Engineer: The target is a pyridoxamine 5'-phosphate oxidase N-terminal domain-containing protein from Sporomusaceae.

Target sequence: MTNETQCTKSLITINSEIKDVILASPFIALASVSETGQPHLIVVGKVKEIRDDSHLVFGVYKMDVTRQNLSQTGDLQVVAVSGKVGYRFTGKAVVQDSELVFSIHQVDTLL

Starting minibinder: SEIEEIARKLIKMVEEGDEEVEIDLASFGFSSDGSREEVARARRKAREIREVAERVESSDSKLYQALLILYAVLAMYLRLVRRAFSSSSSQ

This is the structural model for those sequences.
């Protein structure tokens, strides 16, 4: 079978093509949701690190609403675009110390 | 256009600030109340953003990328709003 992921909570490892788009993207969007389902959307200028090909790490300087939403639901969507190529990542995130660590559960093509 | 002005503000905020920039959809003129009218308006805005992005793709790559991320933000918003409200209006 060529399909990789069928479970909503399984980690996904991303290939070099996806990593290149993430690292080249000048803007990365993060979407969190509150416990009542209210979305909050922010844009950051880069990812700090791609860890183990399955986690995106972001530096946390403020992110007050995002941190509150993640403490309630843990849900995050991330979008990166470079040129004519874009990906949306769905998964869970936690804030530890001054890092937002996002675990990738699903990848979709945007453009 | 208004969409280009919004995208240039995003570029400026990212270039002048730290690498962490928070953007509220409302501060860029995008509605977020979740009504059917607001969802339809957001869809039209998203199409408009993509059309503007196509016009500037060859002439201003930073603006192009900012427009694409704004399109993606609206697309994420629409997906999240549909999930949040569809369970209450289903059937």
């Amino acid at each position: 079978m060529t399909n990789e992921t069928q479970c909503t909570k399984s980690l996904i490892t991303i290939n070099s093509e996806i990593k290149d788009v993430i690292l080249a993207s000048p803007f990365i969007a993060l979407a969190s949701v509150s416990e009542t389902g209210q979305p909050h959307l922010i844009v950051v200028g880069k990812v700090k690190e791609i860890r183990d090909d399955s986690h995106l790490v972001f530096g946390v300087y403020k992110m007050d609403v995002t941190r509150q939403n993640l403490s309630q639901t843990g849900d995050l969507q991330v979008v990166a675009v470079s040129g004519k190529v874009g990906y949306r990542f769905t998964g869970k995130a936690v804030v530890q110390d001054s890092e937002l660590v996002f675990s990738i559960h699903q990848v979709d093509t945007l453009l | 256009s208004e969409i280009e002005e919004i995208a240039r503000k995003l570029i400026k905020m990212v270039e002048e600030g730290d690498e962490e920039v928070e953007i509220d959809l409302a501060s860029f003129g995008f509605s977020s109340d979740g009504s059917r009218e607001e969802v339809a308006r957001a869809r039209r805005k998203a199409r408009e953003i993509r059309e503007v992005a196509e016009r500037v793709e060859s002439s201003d790559s930073k603006l192009y990328q900012a427009l694409l991320i704004l399109y993606a933000v609206l697309a994420m918003y629409l997906r999240l709003v549909r999930r949040a409200f569809s369970s209450s209006s289903s059937q």

Analyst: All structures and binding effects here are computed, not measured.

Engineer: The first trial is V14H/G34L/I69M. True or false: it binds about as well as the starting design?

Analyst: False; it is predicted to bind worse. In binder helix 3, Met69 reaches target Val81 but gives up the contacts Ile69 makes with target Ile28 and Ala29. Binder His14 adds target Pro26, while position 34 stays unengaged. Binder Lys62 and Gln65 leave target Phe27, so poorer packing around that ring may contribute. The starting design remains the current lead.

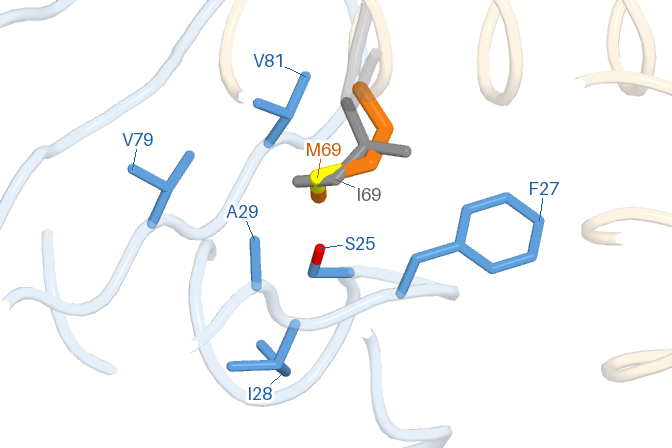
I69M beside target Phe27, Ile28, Ala29 and Val81, with the old side chain gray, the new one orange and target residues blue. Throughout, dashed lines are the polar contacts of just the one model drawn; the text follows the consensus of the predictions, so the two can differ.

Engineer: Say whether S58R/M76E raises binding.

Analyst: It doesn't; predicted binding falls sharply. Binder Met76, on helix 3, covers a largely nonpolar target patch including Ala29, Ala31, Leu41 and Val79. Glu76 instead hydrogen-bonds to target Gln77 and forms a salt bridge with target Arg88. In this design, those bonds may not repay the lost packing. Binder position 58 has no stable contact either way.

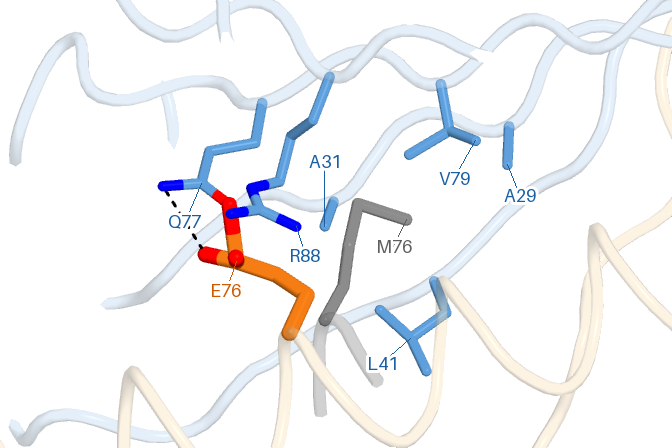
M76E with target Ala29, Leu41, Gln77 and Arg88.

Engineer: Does binding get worse or better with S32P/I69M?

Analyst: Worse, most likely. Binder loop residue Pro32 settles against target Gln38 and Pro39, and Met69 keeps the isoleucine's partners while adding target Val81. However, binder Met76 loses target Ala29 and Leu41, and binder Lys62 loses target Phe27. Those losses may outweigh the local gains.

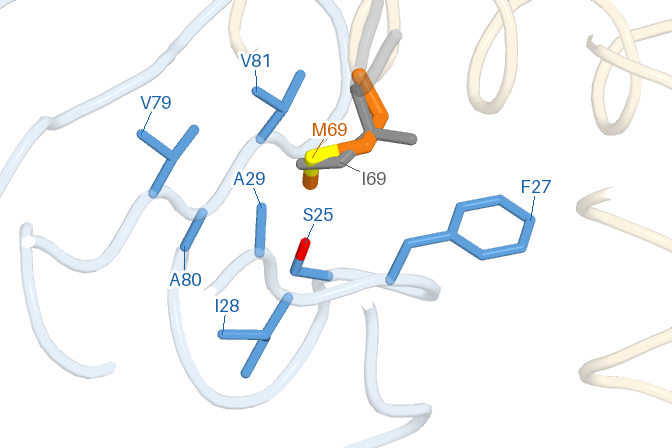
I69M among target Phe27, Ala29, Val79 and Val81.

Engineer: Does E22D/L68M retain, exceed or fall short of the current lead's binding?

Analyst: It falls short in the prediction. On the binder's strand, the shorter Asp22 hydrogen-bonds to target His40 but loses the packing and hydrogen bond Glu22 has with target Met63. Binder Met68 gains a firmer contact with target Leu111, while binder Gln65 loses its bond to the backbone of target Gly83. Either mutation could be responsible.

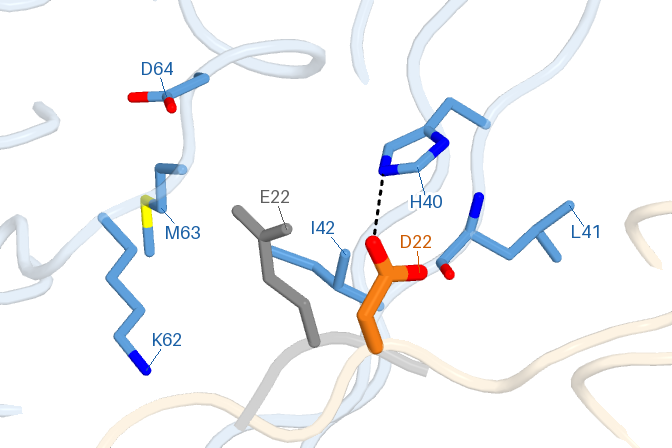
E22D near target His40, Ile42 and Met63.

Engineer: K62L/I69Q and the current lead bind about equally. True or false?

Analyst: False; the variant is expected to bind worse. Binder Gln69 hydrogen-bonds to the target backbone at Phe27 and Val79, but sheds the isoleucine's packing against target Ile28, Ala29 and Val79. Burying an amide means stripping away its water, which those bonds may not offset. Binder position 62 also shifts from target Phe27 to Pro26.

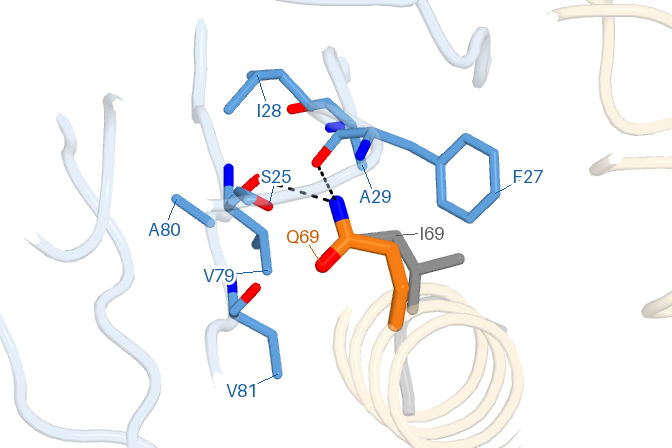
I69Q with target Phe27, Ile28, Ala29 and Val79.

Engineer: Does Y64S/I69M/M76E/R83E raise binding?

Analyst: No, it lowers predicted binding a great deal. Binder Glu76 again trades the methionine's nonpolar patch for a salt bridge with target Arg88. Binder Met69 moves off target Ile28 and Ala29 toward Ala80 and Val81, and binder positions 64 and 83 lose faint contacts. Lost packing is a plausible cause, though no mutation is isolated.

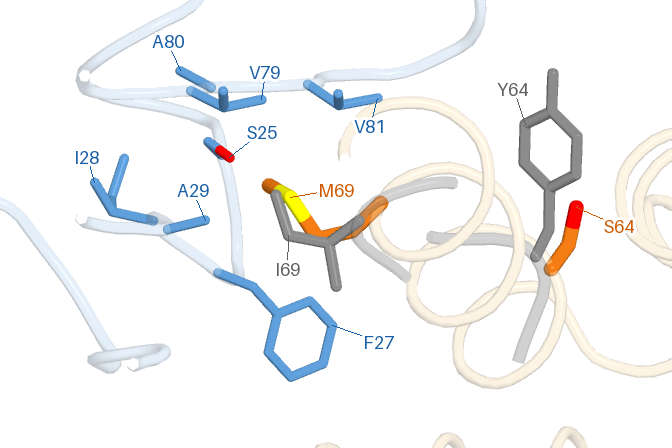
I69M and Y64S, with target Phe27, Val79, Ala80 and Val81.

Engineer: Is binding worse or better with L25N/L68Y/L80F?

Analyst: Most likely far worse. Binder Leu25 rests on target Leu41, whereas the polar Asn25 only grazes target Gln38. Binder Tyr77 also loses that leucine, suggesting a cost to uncovering it. Binder Tyr68 engages target Val81, and binder Phe80 keeps the same partners as Leu80, target Val33 and Pro39.

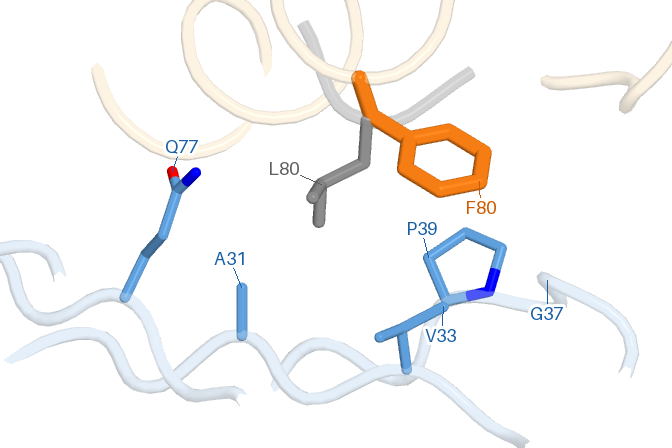
L80F beside target Val33 and Pro39.

Engineer: Determine whether K62L/I69M/A72L retains, exceeds or falls short of the current lead's binding.

Analyst: It is predicted to exceed it, and becomes the current lead. In binder helix 3, Ala72 reaches only target Val79; Leu72 also spans target Val81, Leu110 and Leu111. Binder Leu62 covers target Pro26 as well as Phe27, Met69 stays against that ring, and binder Met13 joins it. Filling the nonpolar space at position 72 is an attractive explanation, since the other two mutations have appeared in losing variants, but the three may act together.

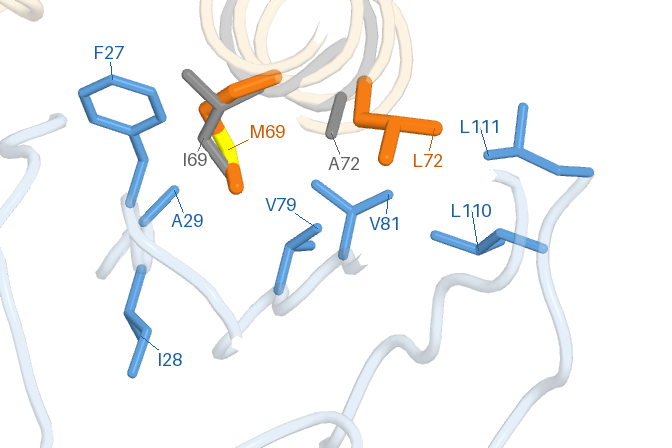
I69M and A72L with target Phe27, Val79, Val81, Leu110 and Leu111.

Engineer: True or false: L10A/E57R/Y71T binds about as well as this new lead?

Analyst: False; the prediction is far worse. In the current lead, binder Leu10 lies against target Phe27 and Val43, binder Glu57 pairs with target Lys84, and binder Tyr71 meets target Leu111. Shrinking two side chains and reversing a charge could undo all that, but the variant cannot be placed reliably, so its contacts are unknown.

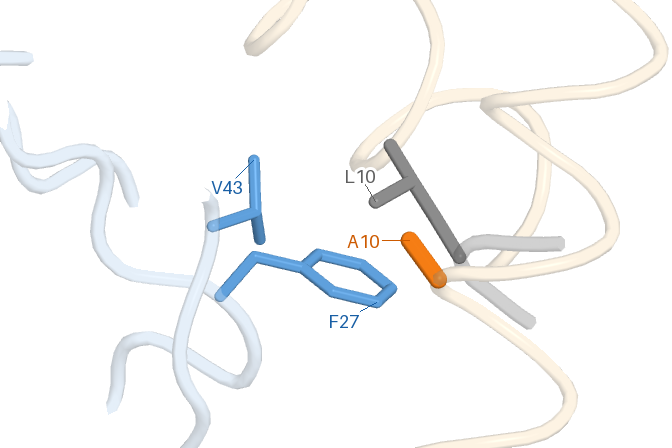
L10A with target Phe27 and Val43.

Engineer: Say whether E20A/A75R raises binding.

Analyst: It doesn't; computed binding is flat, so the current lead stays. On the binder's strand, Ala20 sits against target Ile42, which Glu20 only brushes. Binder position 75 finds no lasting partner before or after. Elsewhere, packing is both gained and lost, and the changes may cancel.

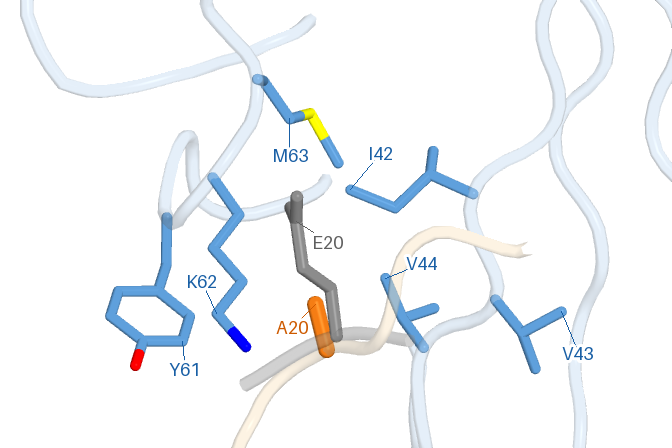
E20A near target Ile42, Val43 and Lys62.

Engineer: Does I11V/M13F/Y64G make binding worse or better?

Analyst: Much worse, most likely. Met13 in binder helix 1 touches target Phe27, Val43 and Val44, and Phe13 holds none of them. A rigid ring may not fit where a flexible chain does. Binder position 11 remains marginal, while Gly64 loses the tyrosine's light contacts and could destabilize helix 3.

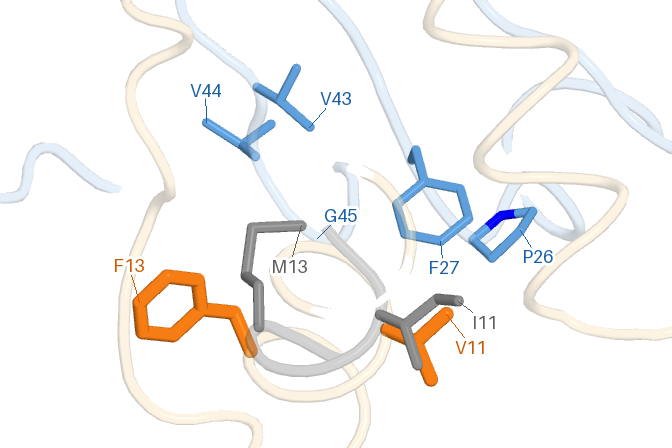
M13F and I11V with target Phe27, Val43 and Val44.

Engineer: Does E19D/I23L/A84V retain, exceed or fall short of the current lead's binding?

Analyst: It retains it in the prediction, and is not carried forward. Binder Asp19 still meets target Tyr61. Binder Leu23 loses packing with target Leu41 but preserves their backbone hydrogen bond, and binder Val84 sits more firmly on target Gly37. These conservative changes seem to leave the interface largely intact.

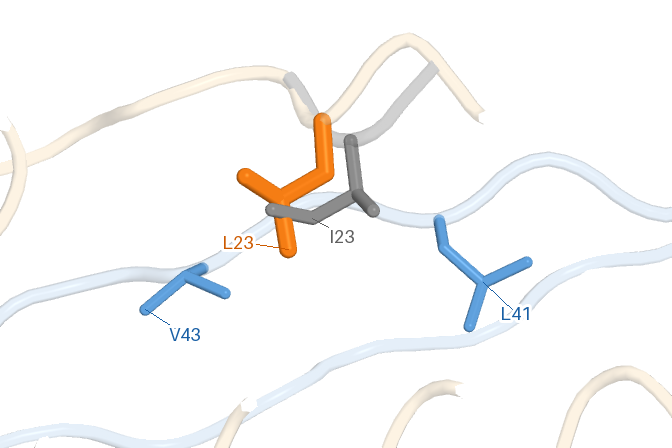
I23L beside target Leu41 and Val43.

Engineer: K12R/E20A/G34L/M76E and the current lead bind about equally. True or false?

Analyst: False; the variant is predicted to bind better and becomes the current lead. Binder Glu76 gives up target Ala31 and Gln77, keeps Val79 and forms the salt bridge with Arg88. Binder Arg12 and Leu34 have no stable contacts, and Ala20 only faint ones. Glu76 appears in two earlier heavy losses, but here the methionine it replaces has already left target Ala29 and Leu41, so there may be less to lose. The contacts don't settle which mutation helps.

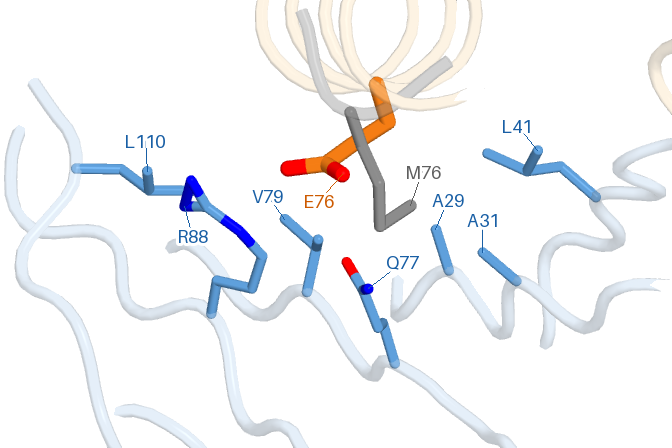
M76E with target Ala31, Gln77, Val79 and Arg88.

Engineer: Does A20L/L68N/M69Q/L72F raise binding?

Analyst: No, predicted binding drops steeply. In the current lead, binder Leu68, Met69 and Leu72 cover a nonpolar target surface that includes Phe27, Val79, Val81 and Leu111. Two polar amides and a bulky ring may suit it poorly. No dependable bound structure emerges, so that remains an inference, and the role of binder Leu20 is unknown.

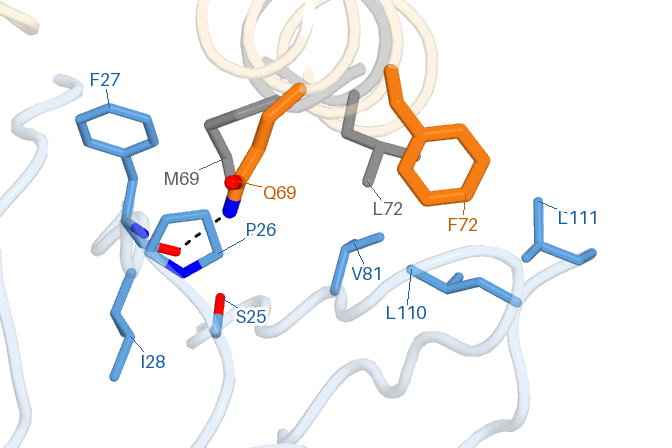
M69Q and L72F with target Phe27, Val81 and Leu111.

Engineer: Is binding worse or better with E19V/S32H/Q65K?

Analyst: Far worse, most likely. Binder Lys65 stays against target Pro26 and Phe27 but lacks the glutamine's hydrogen bond to target Gly83. In the binder's loops, His32 loses a backbone hydrogen bond to target Gln38, and Val19 leaves target Tyr61. The salt bridge from binder Glu57 to target Lys84 also disappears. These polar links may help hold the nonpolar face in position.

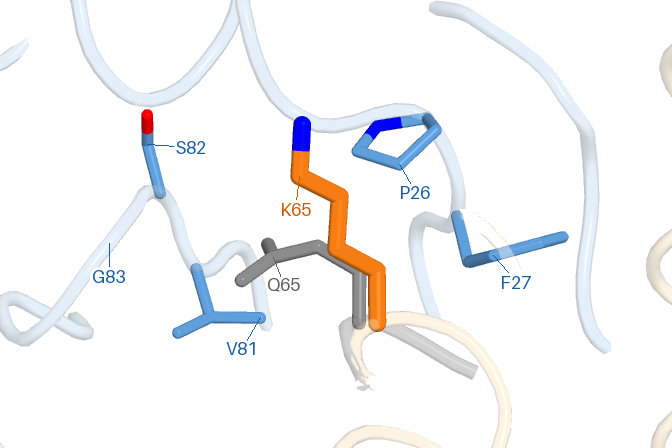
Q65K near target Pro26, Phe27, Ser82 and Gly83.

Engineer: Determine whether V73E/Y77V retains, exceeds or falls short of the current lead's binding.

Analyst: It is predicted to fall far short. Replacing binder Val73 with glutamate puts a charge against nonpolar target Ala29 and Leu41, which is probably costly. Binder Val77 keeps target Pro39 but loses both the tyrosine's packing against target Leu41 and its hydrogen bond to that residue's backbone. Both mutations affect the same spot, so their effects can't be separated.

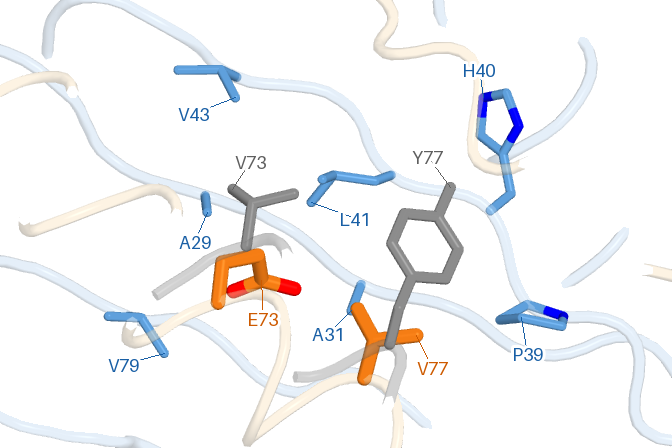
V73E and Y77V with target Ala29, Pro39 and Leu41.

Engineer: True or false: E76L/L78A binds about as well as the current lead?

Analyst: False; it is expected to bind better and becomes the current lead. Binder Leu76 gives up the salt bridge with target Arg88 and rests against target Ala31 and Gln77. Leucine may be easier to bury here than glutamate. Binder position 78 makes no stable target contact, though it could act through the fold. Elsewhere, binder Ala20 gains target Ile42 and Lys62, and binder Leu34 gains target Gln38.

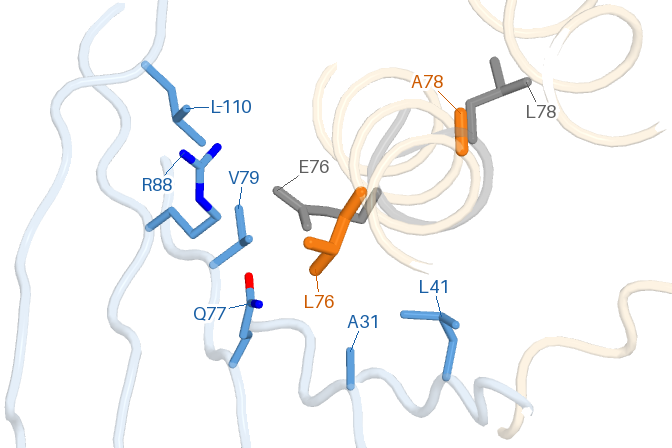
E76L and L78A, with target Ala31, Gln77 and Arg88.

Engineer: Say whether M13K/R50E/Y64M/L72G raises binding.

Analyst: It doesn't; modelled binding is far weaker. Binder Gly72 has no side chain to fill the space among target Val79, Val81, Leu110 and Leu111, and binder Lys13 loses the methionine's hold on target Phe27, Val43 and Val44. Binder Glu50 drops a faint contact, while Met64 engages target Lys84. Uncovering two nonpolar patches probably dominates.

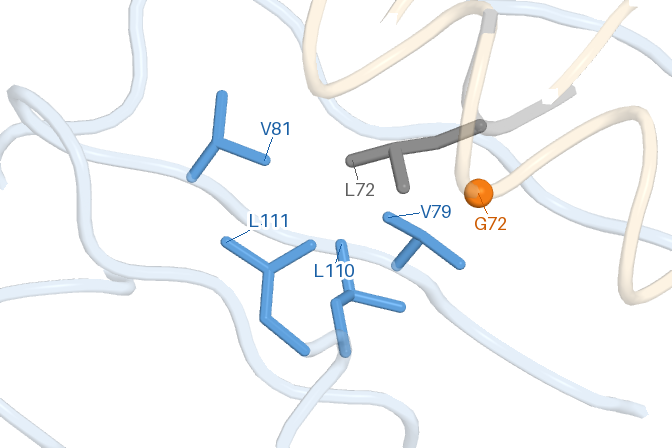
L72G among target Val79, Val81, Leu110 and Leu111.

Engineer: Which design is best overall?

Analyst: The one from the E76L/L78A trial, carrying K12R/E20A/G34L/K62L/I69M/A72L/M76L/L78A relative to the start. It is predicted to bind far better than the starting design, with a confidently modelled interface.

Final sequence: SEIEEIARKLIRMVEEGDEAVEIDLASFGFSSDLSREEVARARRKAREIREVAERVESSDSLLYQALLMLYLVLALYARLVRRAFSSSSSQ

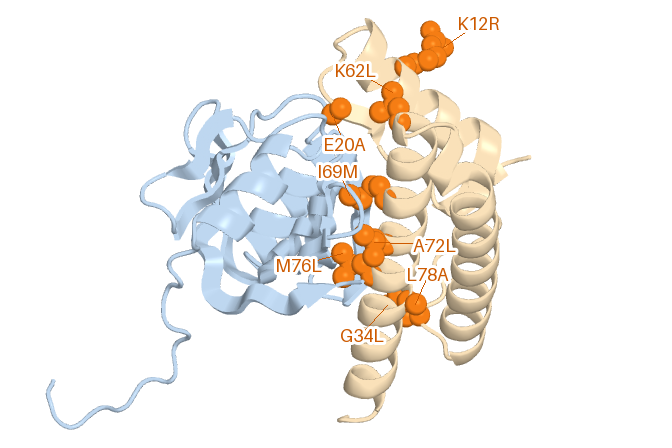
The final complex, with the target pale blue, the binder pale orange and side chains that differ from the start as orange spheres.

Engineer: What does this target want from a binder?

Analyst: The predictions favor a broad nonpolar face on binder helix 3. Its Leu62 and Met69 cover target Phe27, its Leu68 and Leu72 cover the patch around target Val81 and Leu111, and its Val73, Tyr77 and Leu80 cover target Leu41 and Pro39 between them. Binder Leu10 and Met13 add packing against target Phe27 and Val43 from helix 1. At binder position 76 the best design has leucine, while glutamate's fortunes vary with the surrounding design, as do those of Met69.

Around that face, the predictions favor keeping the backbone pairing of binder Val21 and Ile23 with target Val43 and Leu41, the hydrogen bond from binder Gln65 to target Gly83, and the salt bridge from binder Glu57 to target Lys84.

They disfavor binders with glutamine at 69, a charge at 73, glycine or phenylalanine at 72, lysine or phenylalanine at 13, or smaller side chains at 10 and 77. Every trial combines mutations, so the overall pattern is better supported than any single substitution.